# Antibody substitutions against a bacterial inorganic diphosphatase

Target, a bacterial inorganic diphosphatase: MAKKSNTNSGDPTRLKPFNGKNGKNGGVVHAVIETPMGSRNKFKYDEEIGFFKLSGVLPQGMMFPHAFGFIPQTRAADGDPEDVLVIMDEPAFTGCVVPTRLLGVIEAEQTEDGKTKRNDRLIAVAANSRNFFDFQSLDDLNDNMLKEIEQFFVNYNKEKGKKFKVLARKGPKQAWKLLKKSHKAD

Starting antibody Fv, numbered sequentially along each chain (H: heavy, L: light; unprefixed residues are the target's): VH: QVQLQQSGAELAKPGASVNLSCKASGYTFTKYDIHWVKQRPGQGLEWIGYILPEDEITSYNQQFKDKATLTADKSSSTAYMQLSRLTYEDSSVYYCARSVFDEEDNTDWFDVWGTGTTVTVSS VL: DVLMTQIPLSLPVSLGDQASISCRSSQNLQKGIRPPSLEWYLQKPGQSPKLLIYKVSDRFSGVPDRFSGSGSGTDFTLKISRVEAEDLGVYYCFQSSHDPSTFGSGTKLEIK

Co-folded model of the target and the binder:
Amino acid sequence: MAKKSNTNSGDPTRLKPFNGKNGKNGGVVHAVIETPMGSRNKFKYDEEIGFFKLSGVLPQGMMFPHAFGFIPQTRAADGDPEDVLVIMDEPAFTGCVVPTRLLGVIEAEQTEDGKTKRNDRLIAVAANSRNFFDFQSLDDLNDNMLKEIEQFFVNYNKEKGKKFKVLARKGPKQAWKLLKKSHKAD
Amino acid sequence: QVQLQQSGAELAKPGASVNLSCKASGYTFTKYDIHWVKQRPGQGLEWIGYILPEDEITSYNQQFKDKATLTADKSSSTAYMQLSRLTYEDSSVYYCARSVFDEEDNTDWFDVWGTGTTVTVSS
Amino acid sequence: DVLMTQIPLSLPVSLGDQASISCRSSQNLQKGIRPPSLEWYLQKPGQSPKLLIYKVSDRFSGVPDRFSGSGSGTDFTLKISRVEAEDLGVYYCFQSSHDPSTFGSGTKLEIK
């Protein structure tokens, strides 16, 4: 198996997320897909066992509207890698590494048991997309699509006994700066 | 004191290219983003795009995507904008500006502007 | 692109007058509950623009308190309580809530 860096083989959280200069419109960043678009099953990488694990099942009639995963070599405030929602033409599979371009971030808070913390959601597009190859920011998505994404996260958290409150929608520069702040190089 | 020193006036023919420079001093160049702004004679301001010098990440207003190329040289603390395939409509004053980023609100604003470079495109 | 329309385009005043400059966006700049990215810049004749107000209403360091900004949604206002000679020039609003970032059309503040 050939590798581009001296990262731990088989641990997707340690993959190199960046490739240096990436062109005119934001950088390409690698995302590891956990849960594919259209899945009612939620999959998550379990660092203790070193495999992707079924972590839950959504209620009947509810499914992930886009691919959901994480950006490797990152740590959010809760200690997990930064989550990313990846807009794609077709579903990926669990564990797929997808080159993406950041479109922006949905800034949000999550409240559980009276405790509130930031829970921002990076939004990206697959760099190889045929349908979305020329999208550069959240403004390129229609407003209904963005509202549906936001409502999905509200409903998803509600099913887990949590409140999810959207604070703002921010562009790709703000998304990139958030990502760089959470980056923990190996 | 924080300064952005821009290169001198450029006179060019249609179809040529020019390279404009913006040398930063008085601060850590890689900690702030550099934006570029166009101002045609007697007209308002147009945002061109930005570069993040630390990561060399660029973003462009779509109107300028095929016109402008932004680069940065960290060793000389200098940002550059190349304007290609010049037309008479590219005759303008071009400003660079440093942006301050507010991590709490994820917003920025231009706190320091360069002195401007006049580009004149004529036969 | 978000169009930023400033009214008036030209504002003749006497020194000591109150001045009010309007900036209207073609789209709502409020994206969630956080303040929008809206700034005011002043460009004096022969000079580069200078920052006056950021985040709608926050005065930049060294800007006199006779300058105030306000507004929300699509309507924003810059007020100068007592115009002084150093206040003359062209005022621009600027939004970066939507991509691409756009400047307003400009308002020239000048002496009657």
């Amino acid at each position: 198996m050939a590798k581009k860096s001296n990262t731990n083989s088989g641990d997707p959280t340690r993959l190199k997320p960046f490739n240096g200069k990436n062109g005119k419109n934001g950088g390409v960043v690698h995302a590891v897909i956990e849960t594919p678009m259209g899945s009612r099953n939620k999959f998550k990488y379990d660092e203790e066992i070193g495999f992707f694990k079924l972590s839950g099942v959504l209620p009947q009639g509810m499914m992930f509207p886009h691919a959901f995963g994480f950006i490797p070599q990152t740590r959010a405030a809760d200690g997990d890698p930064e989550d990313v929602l990846v807009i794609m033409d077709e579903p990926a599979f669990t564990g797929c590494v997808v080159p993406t371009r950041l479109l922006g971030v949905i800034e949000a808070e999550q409240t559980e048991d009276g405790k509130t913390k930031r829970n921002d959601r990076l939004i990206a597009v697959a760099a190889n997309s045929r349908n979305f190859f020329d999208f550069q920011s959240l403004d390129d998505l229609n407003d209904n699509m963005l509202k549906e994404i936001e409502q999905f996260f509200v409903n998803y958290n509600k099913e887990k006994g949590k409140k999810f409150k959207v604070l703002a929608r921010k562009g790709p520069k703000q998304a990139w700066k958030l990502l760089k702040k959470s980056h923990k190089a190996d | 004191q924080v300064q952005l020193q821009q290169s001198g006036a450029e006179l060019a023919k249609p179809g040529a290219s020019v390279n404009l420079s913006c040398k930063a001093s008085g601060y850590t160049f890689t900690k702030y983003d550099i934006h570029w702004v166009k101002q045609r004679p007697g007209q308002g301001l147009e945002w061109i795009g930005y570069i993040l010098p630390e990561d060399e990440i660029t973003s462009y207003n779509q109107q300028f995507k095929d016109k402008a190329t932004l680069t940065a040289d960290k060793s000389s603390s200098t940002a550059y904008m190349q304007l290609s395939r010049l037309t008479y409509e590219d005759s303008s004053v071009y400003y660079c500006a440093r942006s301050v980023f507010d991590e709490e609100d994820n917003t920025d604003w231009f706190d320091v502007w360069g002195t401007g470079t006049t580009v004149t495109v004529s036969s | 692109d978000v169009l930023m329309t400033q009214i008036p385009l030209s504002l003749p005043v006497s020194l000591g007058d109150q001045a009010s400059i309007s900036c209207r966006s073609s789209q709502n700049l409020q994206k969630g509950i956080r303040p929008p990215s809206l700034e005011w810049y002043l460009q004096k004749p022969g000079q580069s623009p200078k920052l006056l107000i950021y985040k709608v209403s926050d005065r930049f360091s060294g800007v006199p308190d006779r300058f105030s900004g306000s507004g929300s949604g699509t309507d924003f206002t810059l007020k100068i309580s007592r115009v002084e000679a150093e206040d003359l020039g062209v005022y621009y609003c600027f939004q970066s809530s939507h991509d691409p970032s756009t400047f307003g059309s400009g308002t020239k503040l000048e002496i009657k």

Every structure and binding outcome here comes from computation rather than experiment.

## Step 1: H:F101->E and L:D99->Y

H:F101, in CDR-H3, packs against Q174 and K177. L:D99, in CDR-L3, rests on S137, and its backbone hydrogen-bonds to D139. Is the double variant predicted to strengthen or weaken binding?

Result: Predicted to weaken it. No reliable pose emerges, and this step cannot separate the two substitutions.

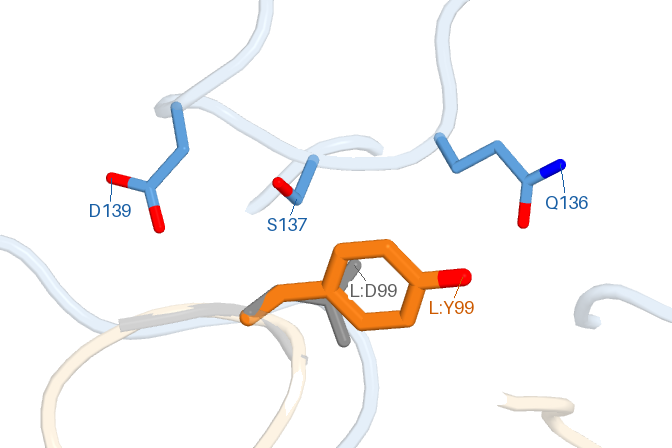
L:D99->Y laid onto the earlier pose near Q136, S137 and D139, with the old side chain gray, the new one orange and target residues blue. Only one of the repeated predictions is pictured each time, with dashes for its possible hydrogen bonds; the text counts only contacts that most of the models share.

## Step 2: H:D108->L

H:D108, in CDR-H3, forms a salt bridge with K173. Does leucine leave predicted binding intact?

Result: No, it impairs it, and the complex is not modelled with confidence. Leucine cannot pair with a charge, so the lysine probably loses a needed partner.

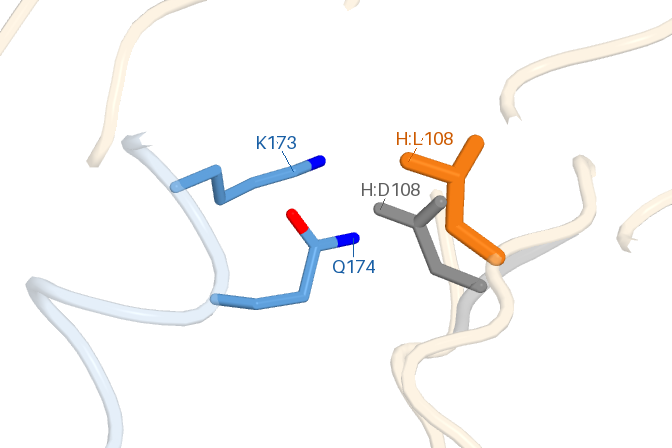
H:D108->L laid onto the earlier pose, with K173 and Q174.

## Step 3: H:Y50->R

H:Y50, in CDR-H2, packs against K173. Suppose arginine were present. Would the antibody become a poorer binder?

Result: Yes, a poorer one by prediction, with an uncertain pose. The aromatic ring probably supports the lysine's long side chain, and arginine removes it while adding a like charge.

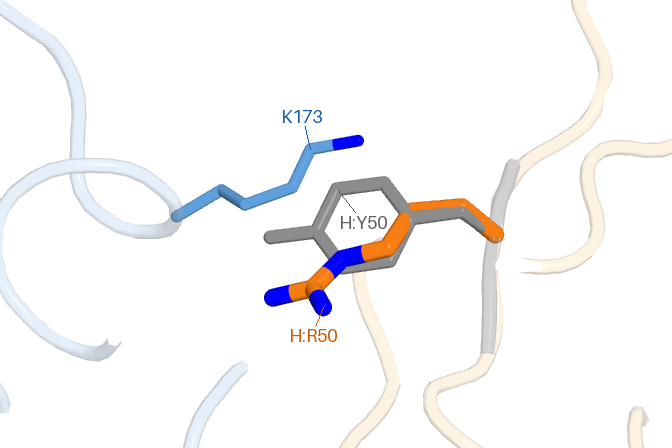
H:Y50->R laid onto the earlier pose, beside K173.

## Step 4: L:R34->G

L:R34, in CDR-L1, forms a salt bridge with E107, packs on A168 and lies near the positive R118. Would you expect glycine to help engage the target?

Result: No, it should hinder engagement. No dependable pose is found. Losing the bridge and packing presumably outweighs any relief from repulsion.

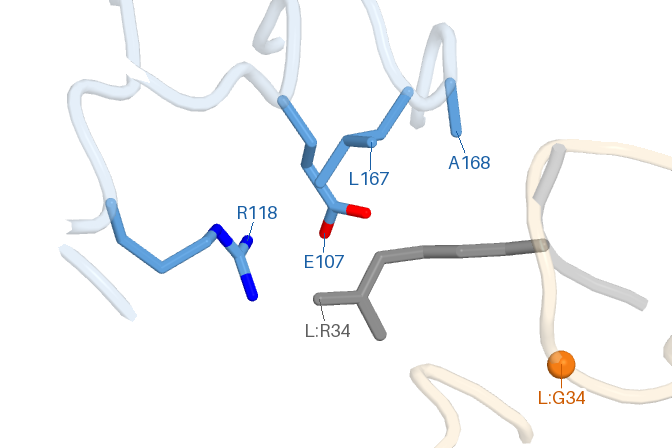
L:R34->G with E107, R118, L167 and A168.

## Step 5: H:Y50->K

This substitution puts lysine in place of the ring lying against K173. How would you characterise its effect?

Result: Unfavourable: predicted binding suffers, and the pose is unresolved. As with arginine, the likely cost is lost ring packing, perhaps compounded by repulsion.

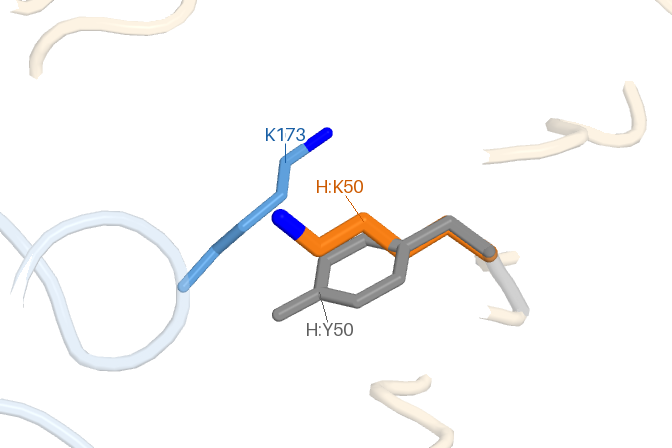
H:Y50->K laid onto the earlier pose, next to K173.

## Step 6: L:H98->V

L:H98, in CDR-L3, packs against D139 and hydrogen-bonds to it. Is valine positive, negative or null for predicted affinity?

Result: Negative, most likely. The antibody is not placed confidently. Valine's short, nonpolar side chain offers no hydrogen bond, which probably suits the aspartate poorly.

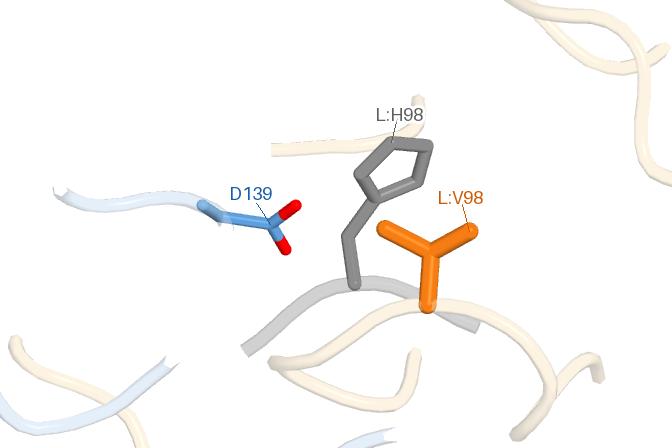
L:H98->V beside D139.

## Step 7: L:G32->S

L:G32, in CDR-L1, only grazes L167 and A168. Is serine predicted to strengthen or weaken binding?

Result: Predicted to weaken it, with no trustworthy pose. Such faint contacts do not explain the loss. Glycine may allow a loop shape that lets neighbouring L:I33 hydrogen-bond to the strand at L167.

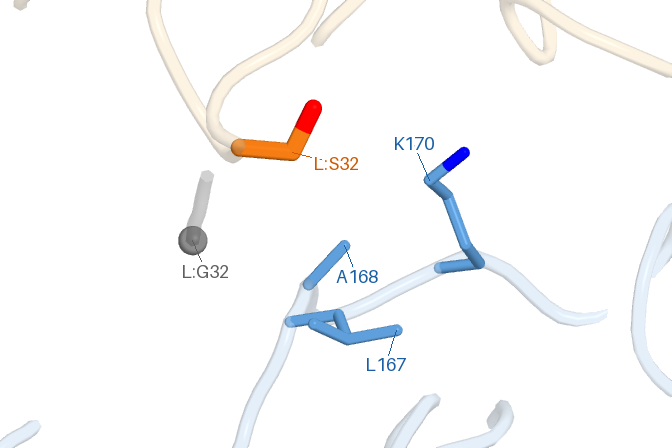
L:G32->S near L167, A168 and K170.

## Step 8: L:D99->G

L:D99 lies against S137 and reaches D139 through its backbone. Does glycine leave predicted binding intact?

Result: No, it impairs it, and the binding mode is unclear. Glycine could still make the backbone bond, so the aspartate's fit against S137, or its hold on the loop's shape, probably matters.

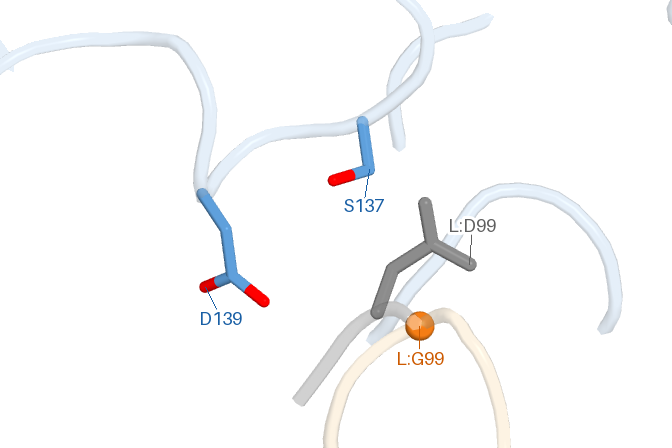
L:D99->G with S137 and D139.

## Step 9: H:F101->E

H:F101 lies against Q174 and K177 on a target helix. Suppose glutamate were present as the only change. Would the antibody become a poorer binder?

Result: No, it is predicted to be a far better one, and it becomes the running best. H:E101 packs on K177 and forms a salt bridge with it. H:S99 gains a hydrogen bond to K173, while H:E103 loses its bridge to K181.

An acid probably complements this lysine-rich helix better than phenylalanine does. The outcome also points to L:D99->Y as the liability in step 1.

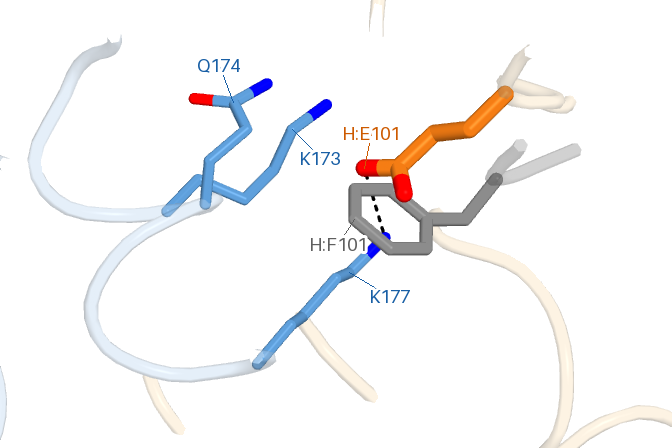
H:F101->E with K173, Q174 and K177.

## Step 10: H:Y50->E and L:K31->Q

H:Y50 packs on K173. L:K31, in CDR-L1, forms a salt bridge with D139, packs on R169 and shares a backbone hydrogen bond with that arginine. Would you expect the pair to help engagement?

Result: No, it should hinder engagement severely. H:E50 forms a salt bridge with K173, but H:H35 and H:L52 lose their contacts with that lysine, and H:D55 its hydrogen bond to W176. L:Q31 keeps the R169 contacts but cannot bridge to D139. Either the disturbed K173 site or the lost bridge could be responsible.

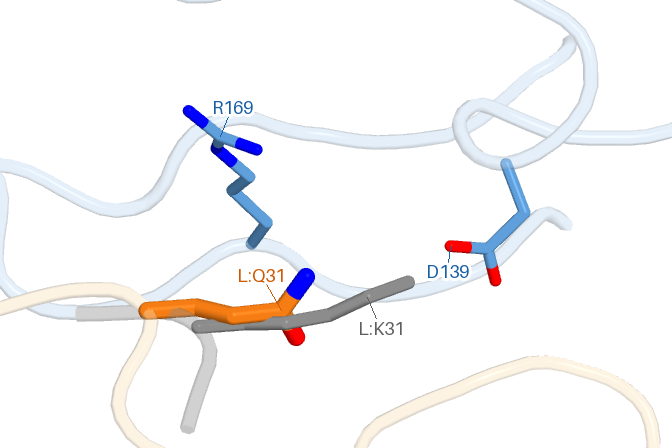
L:K31->Q with D139 and R169.

## Step 11: H:Y50->N

Here a small, neutral amide replaces the tyrosine beside K173. What effect would you predict?

Result: Strongly unfavourable: computed binding falls far below the running best, without a convincing pose. Asparagine adds no charge, so repulsion alone cannot account for the losses at this position. The missing ring is the likelier common cause.

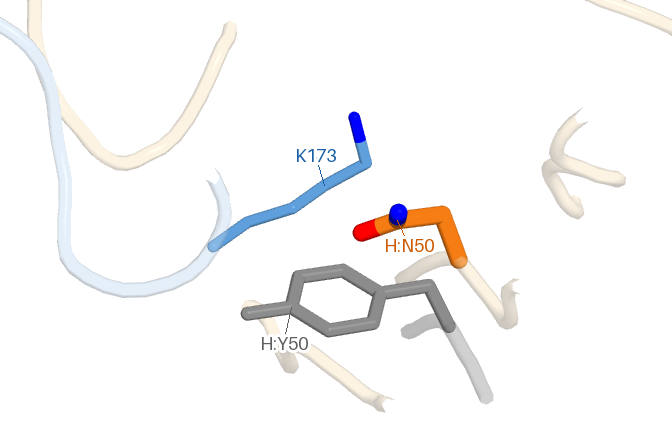
H:Y50->N beside K173.

## Step 12: L:R34->G

In the running best, which now carries H:E101, L:R34 bridges to E107 near R118, packs on L167 and pairs with its backbone. Is glycine positive, negative or null for predicted affinity here?

Result: Strongly negative, most likely, and the pose is again uncertain. The heavy-chain gain apparently cannot replace the arginine's grip on the target's strands.

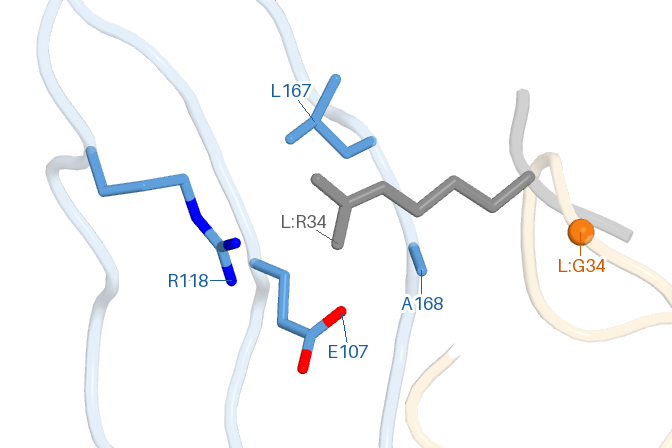
L:R34->G among E107, R118, L167 and A168.

## Step 13: H:Y50->E and H:E56->D

Both positions are in CDR-H2. H:Y50 rests on K173, while H:E56 packs on K21 and forms a salt bridge with it. Is this variant predicted to strengthen or weaken binding?

Result: Predicted to weaken it greatly, with no firm placement on the target. Losing the ring fits the earlier pattern, but the shorter aspartate might also fall short of K21. Neither substitution is tested alone.

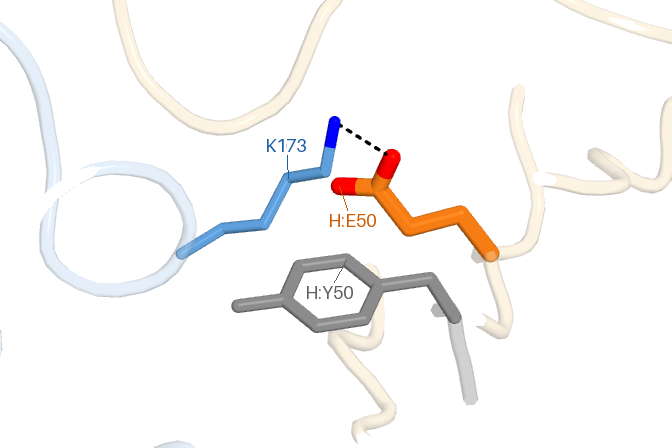
H:Y50->E next to K173.

## Step 14: H:S59->H

H:S59, in CDR-H2, makes only slight contact with K24. Does histidine leave predicted binding intact?

Result: Yes, and it improves it, so H:H59 joins H:E101 in the running best. The histidine packs on Q136, the backbone of H:Y60 hydrogen-bonds to Q136, and H:Y50 gains a hydrogen bond to the backbone of K173. Several contacts with G23 and K24 disappear. The larger ring probably fills space that serine leaves empty, favouring the Q136 loop.

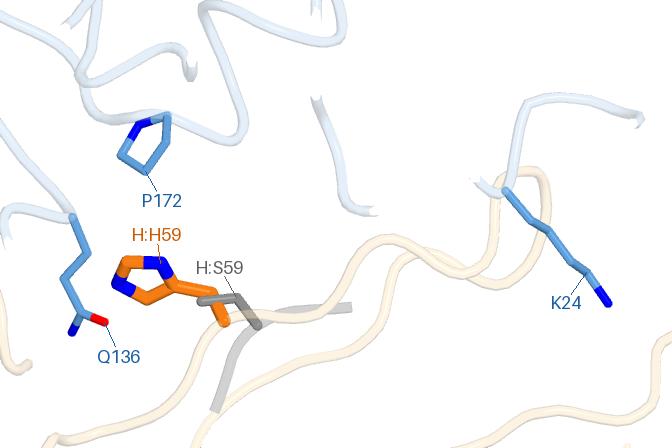
H:S59->H with K24, Q136 and P172.

## Step 15: H:L52->I and L:K31->R

H:L52, in CDR-H2, now packs on K173 and K177. L:K31 bridges to D139 and holds R169 through packing and a backbone hydrogen bond. Suppose both substitutions were present. Would the antibody become a poorer binder?

Result: No, a better one by prediction, and both enter the running best. H:I52 packs on K173 alone. L:R31 keeps the lysine's contacts, although its charge lies close to R169. Elsewhere, H:N106 gains contacts with K170 and Q174, and L:R34 packs on A168. Both substitutions preserve side-chain character and may refine the fit, but neither can be credited separately.

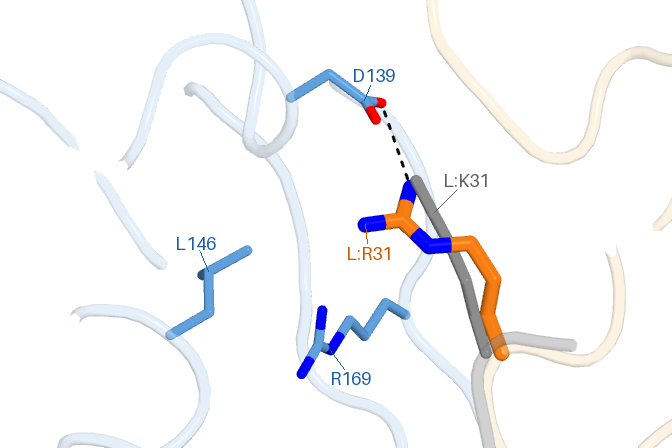
L:K31->R with D139, L146 and R169.

## Step 16: H:N106->H

H:N106, in CDR-H3, hydrogen-bonds to E107, packs on Q174 and bonds to K170 through its backbone. Would you expect histidine to help engagement?

Result: No, predicted engagement seems about the same, and the running best keeps asparagine. The histidine merely brushes those residues, while H:E101 stops packing on K177 and L:R34 on A168. The contacts do not explain why this costs so little.

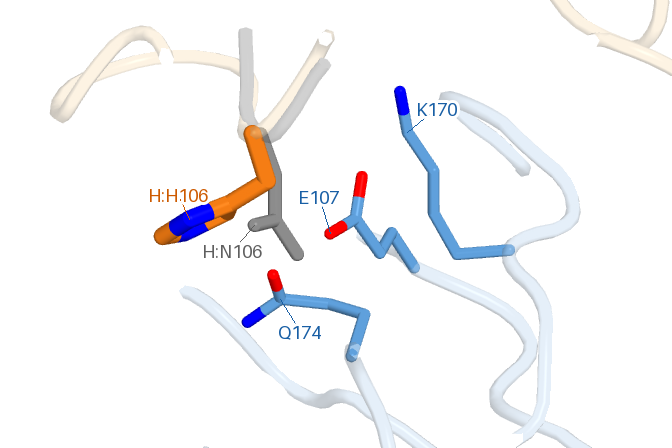
H:N106->H near E107, K170 and Q174.

## Step 17: H:T107->V

H:T107, in CDR-H3, has only marginal contact with K170. How would you characterise the effect of valine?

Result: Unfavourable: predicted binding suffers, so threonine stays. Valine touches K170 just as lightly, but H:N106 loses its backbone bond to K170 and L:R34 its packing on A168. Since the two side chains are similar in shape, threonine's hydroxyl may help position the loop.

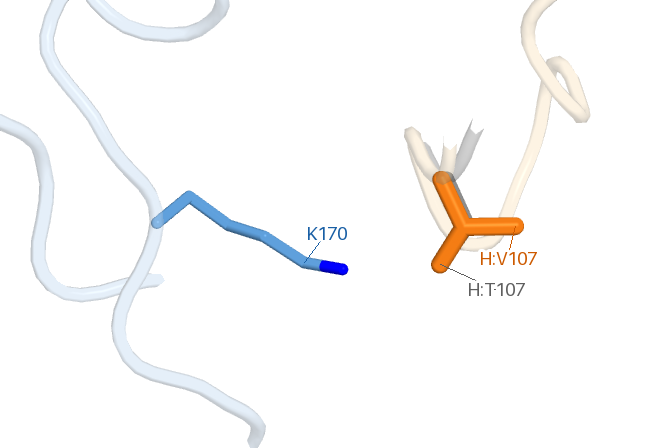
H:T107->V beside K170.

## The final design

The best design overall comes from step 15 and carries H:L52->I, H:S59->H, H:F101->E and L:K31->R. It is predicted to bind far better than the starting antibody, with a confidently modelled interface.

Final sequence: VH: QVQLQQSGAELAKPGASVNLSCKASGYTFTKYDIHWVKQRPGQGLEWIGYIIPEDEITHYNQQFKDKATLTADKSSSTAYMQLSRLTYEDSSVYYCARSVEDEEDNTDWFDVWGTGTTVTVSS VL: DVLMTQIPLSLPVSLGDQASISCRSSQNLQRGIRPPSLEWYLQKPGQSPKLLIYKVSDRFSGVPDRFSGSGSGTDFTLKISRVEAEDLGVYYCFQSSHDPSTFGSGTKLEIK

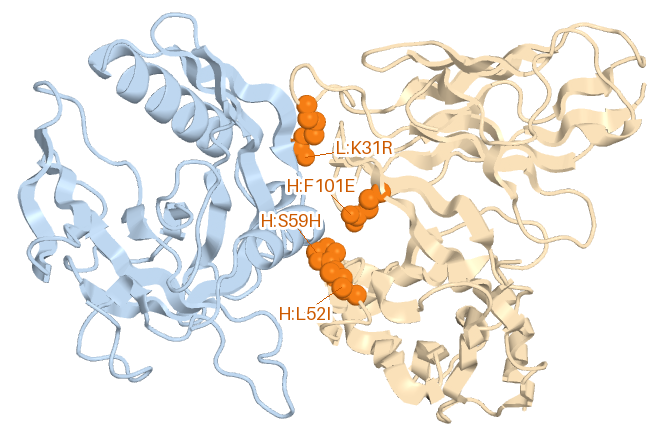
The whole final complex, with the target pale blue, the binder pale orange and side chains that differ from the start as orange spheres.

## What this target wants from a binder

The predictions favour acids facing the helix that bears K173, K177 and K180, supplied by H:D33, H:D55, H:E101 and H:D108. K173 also appears to need close packing, above all from the ring of H:Y50, with H:I52 alongside. Nearby, histidine at H:59 suits Q136 and P172.

On the light chain, the predictions favour positive side chains reaching the target's acids: L:R34 for E107 and L:R31 for D139. They also favour keeping L:H98 as a hydrogen-bond partner for D139 and L:D99 against S137.

The changes to avoid, by prediction, are replacing H:Y50 with a charged or small polar residue, stripping the charge from H:D108 or L:R34, and making L:H98 nonpolar. L:G32 and H:T107 are also best kept despite their faint contacts, possibly because they shape the loops that hold the target.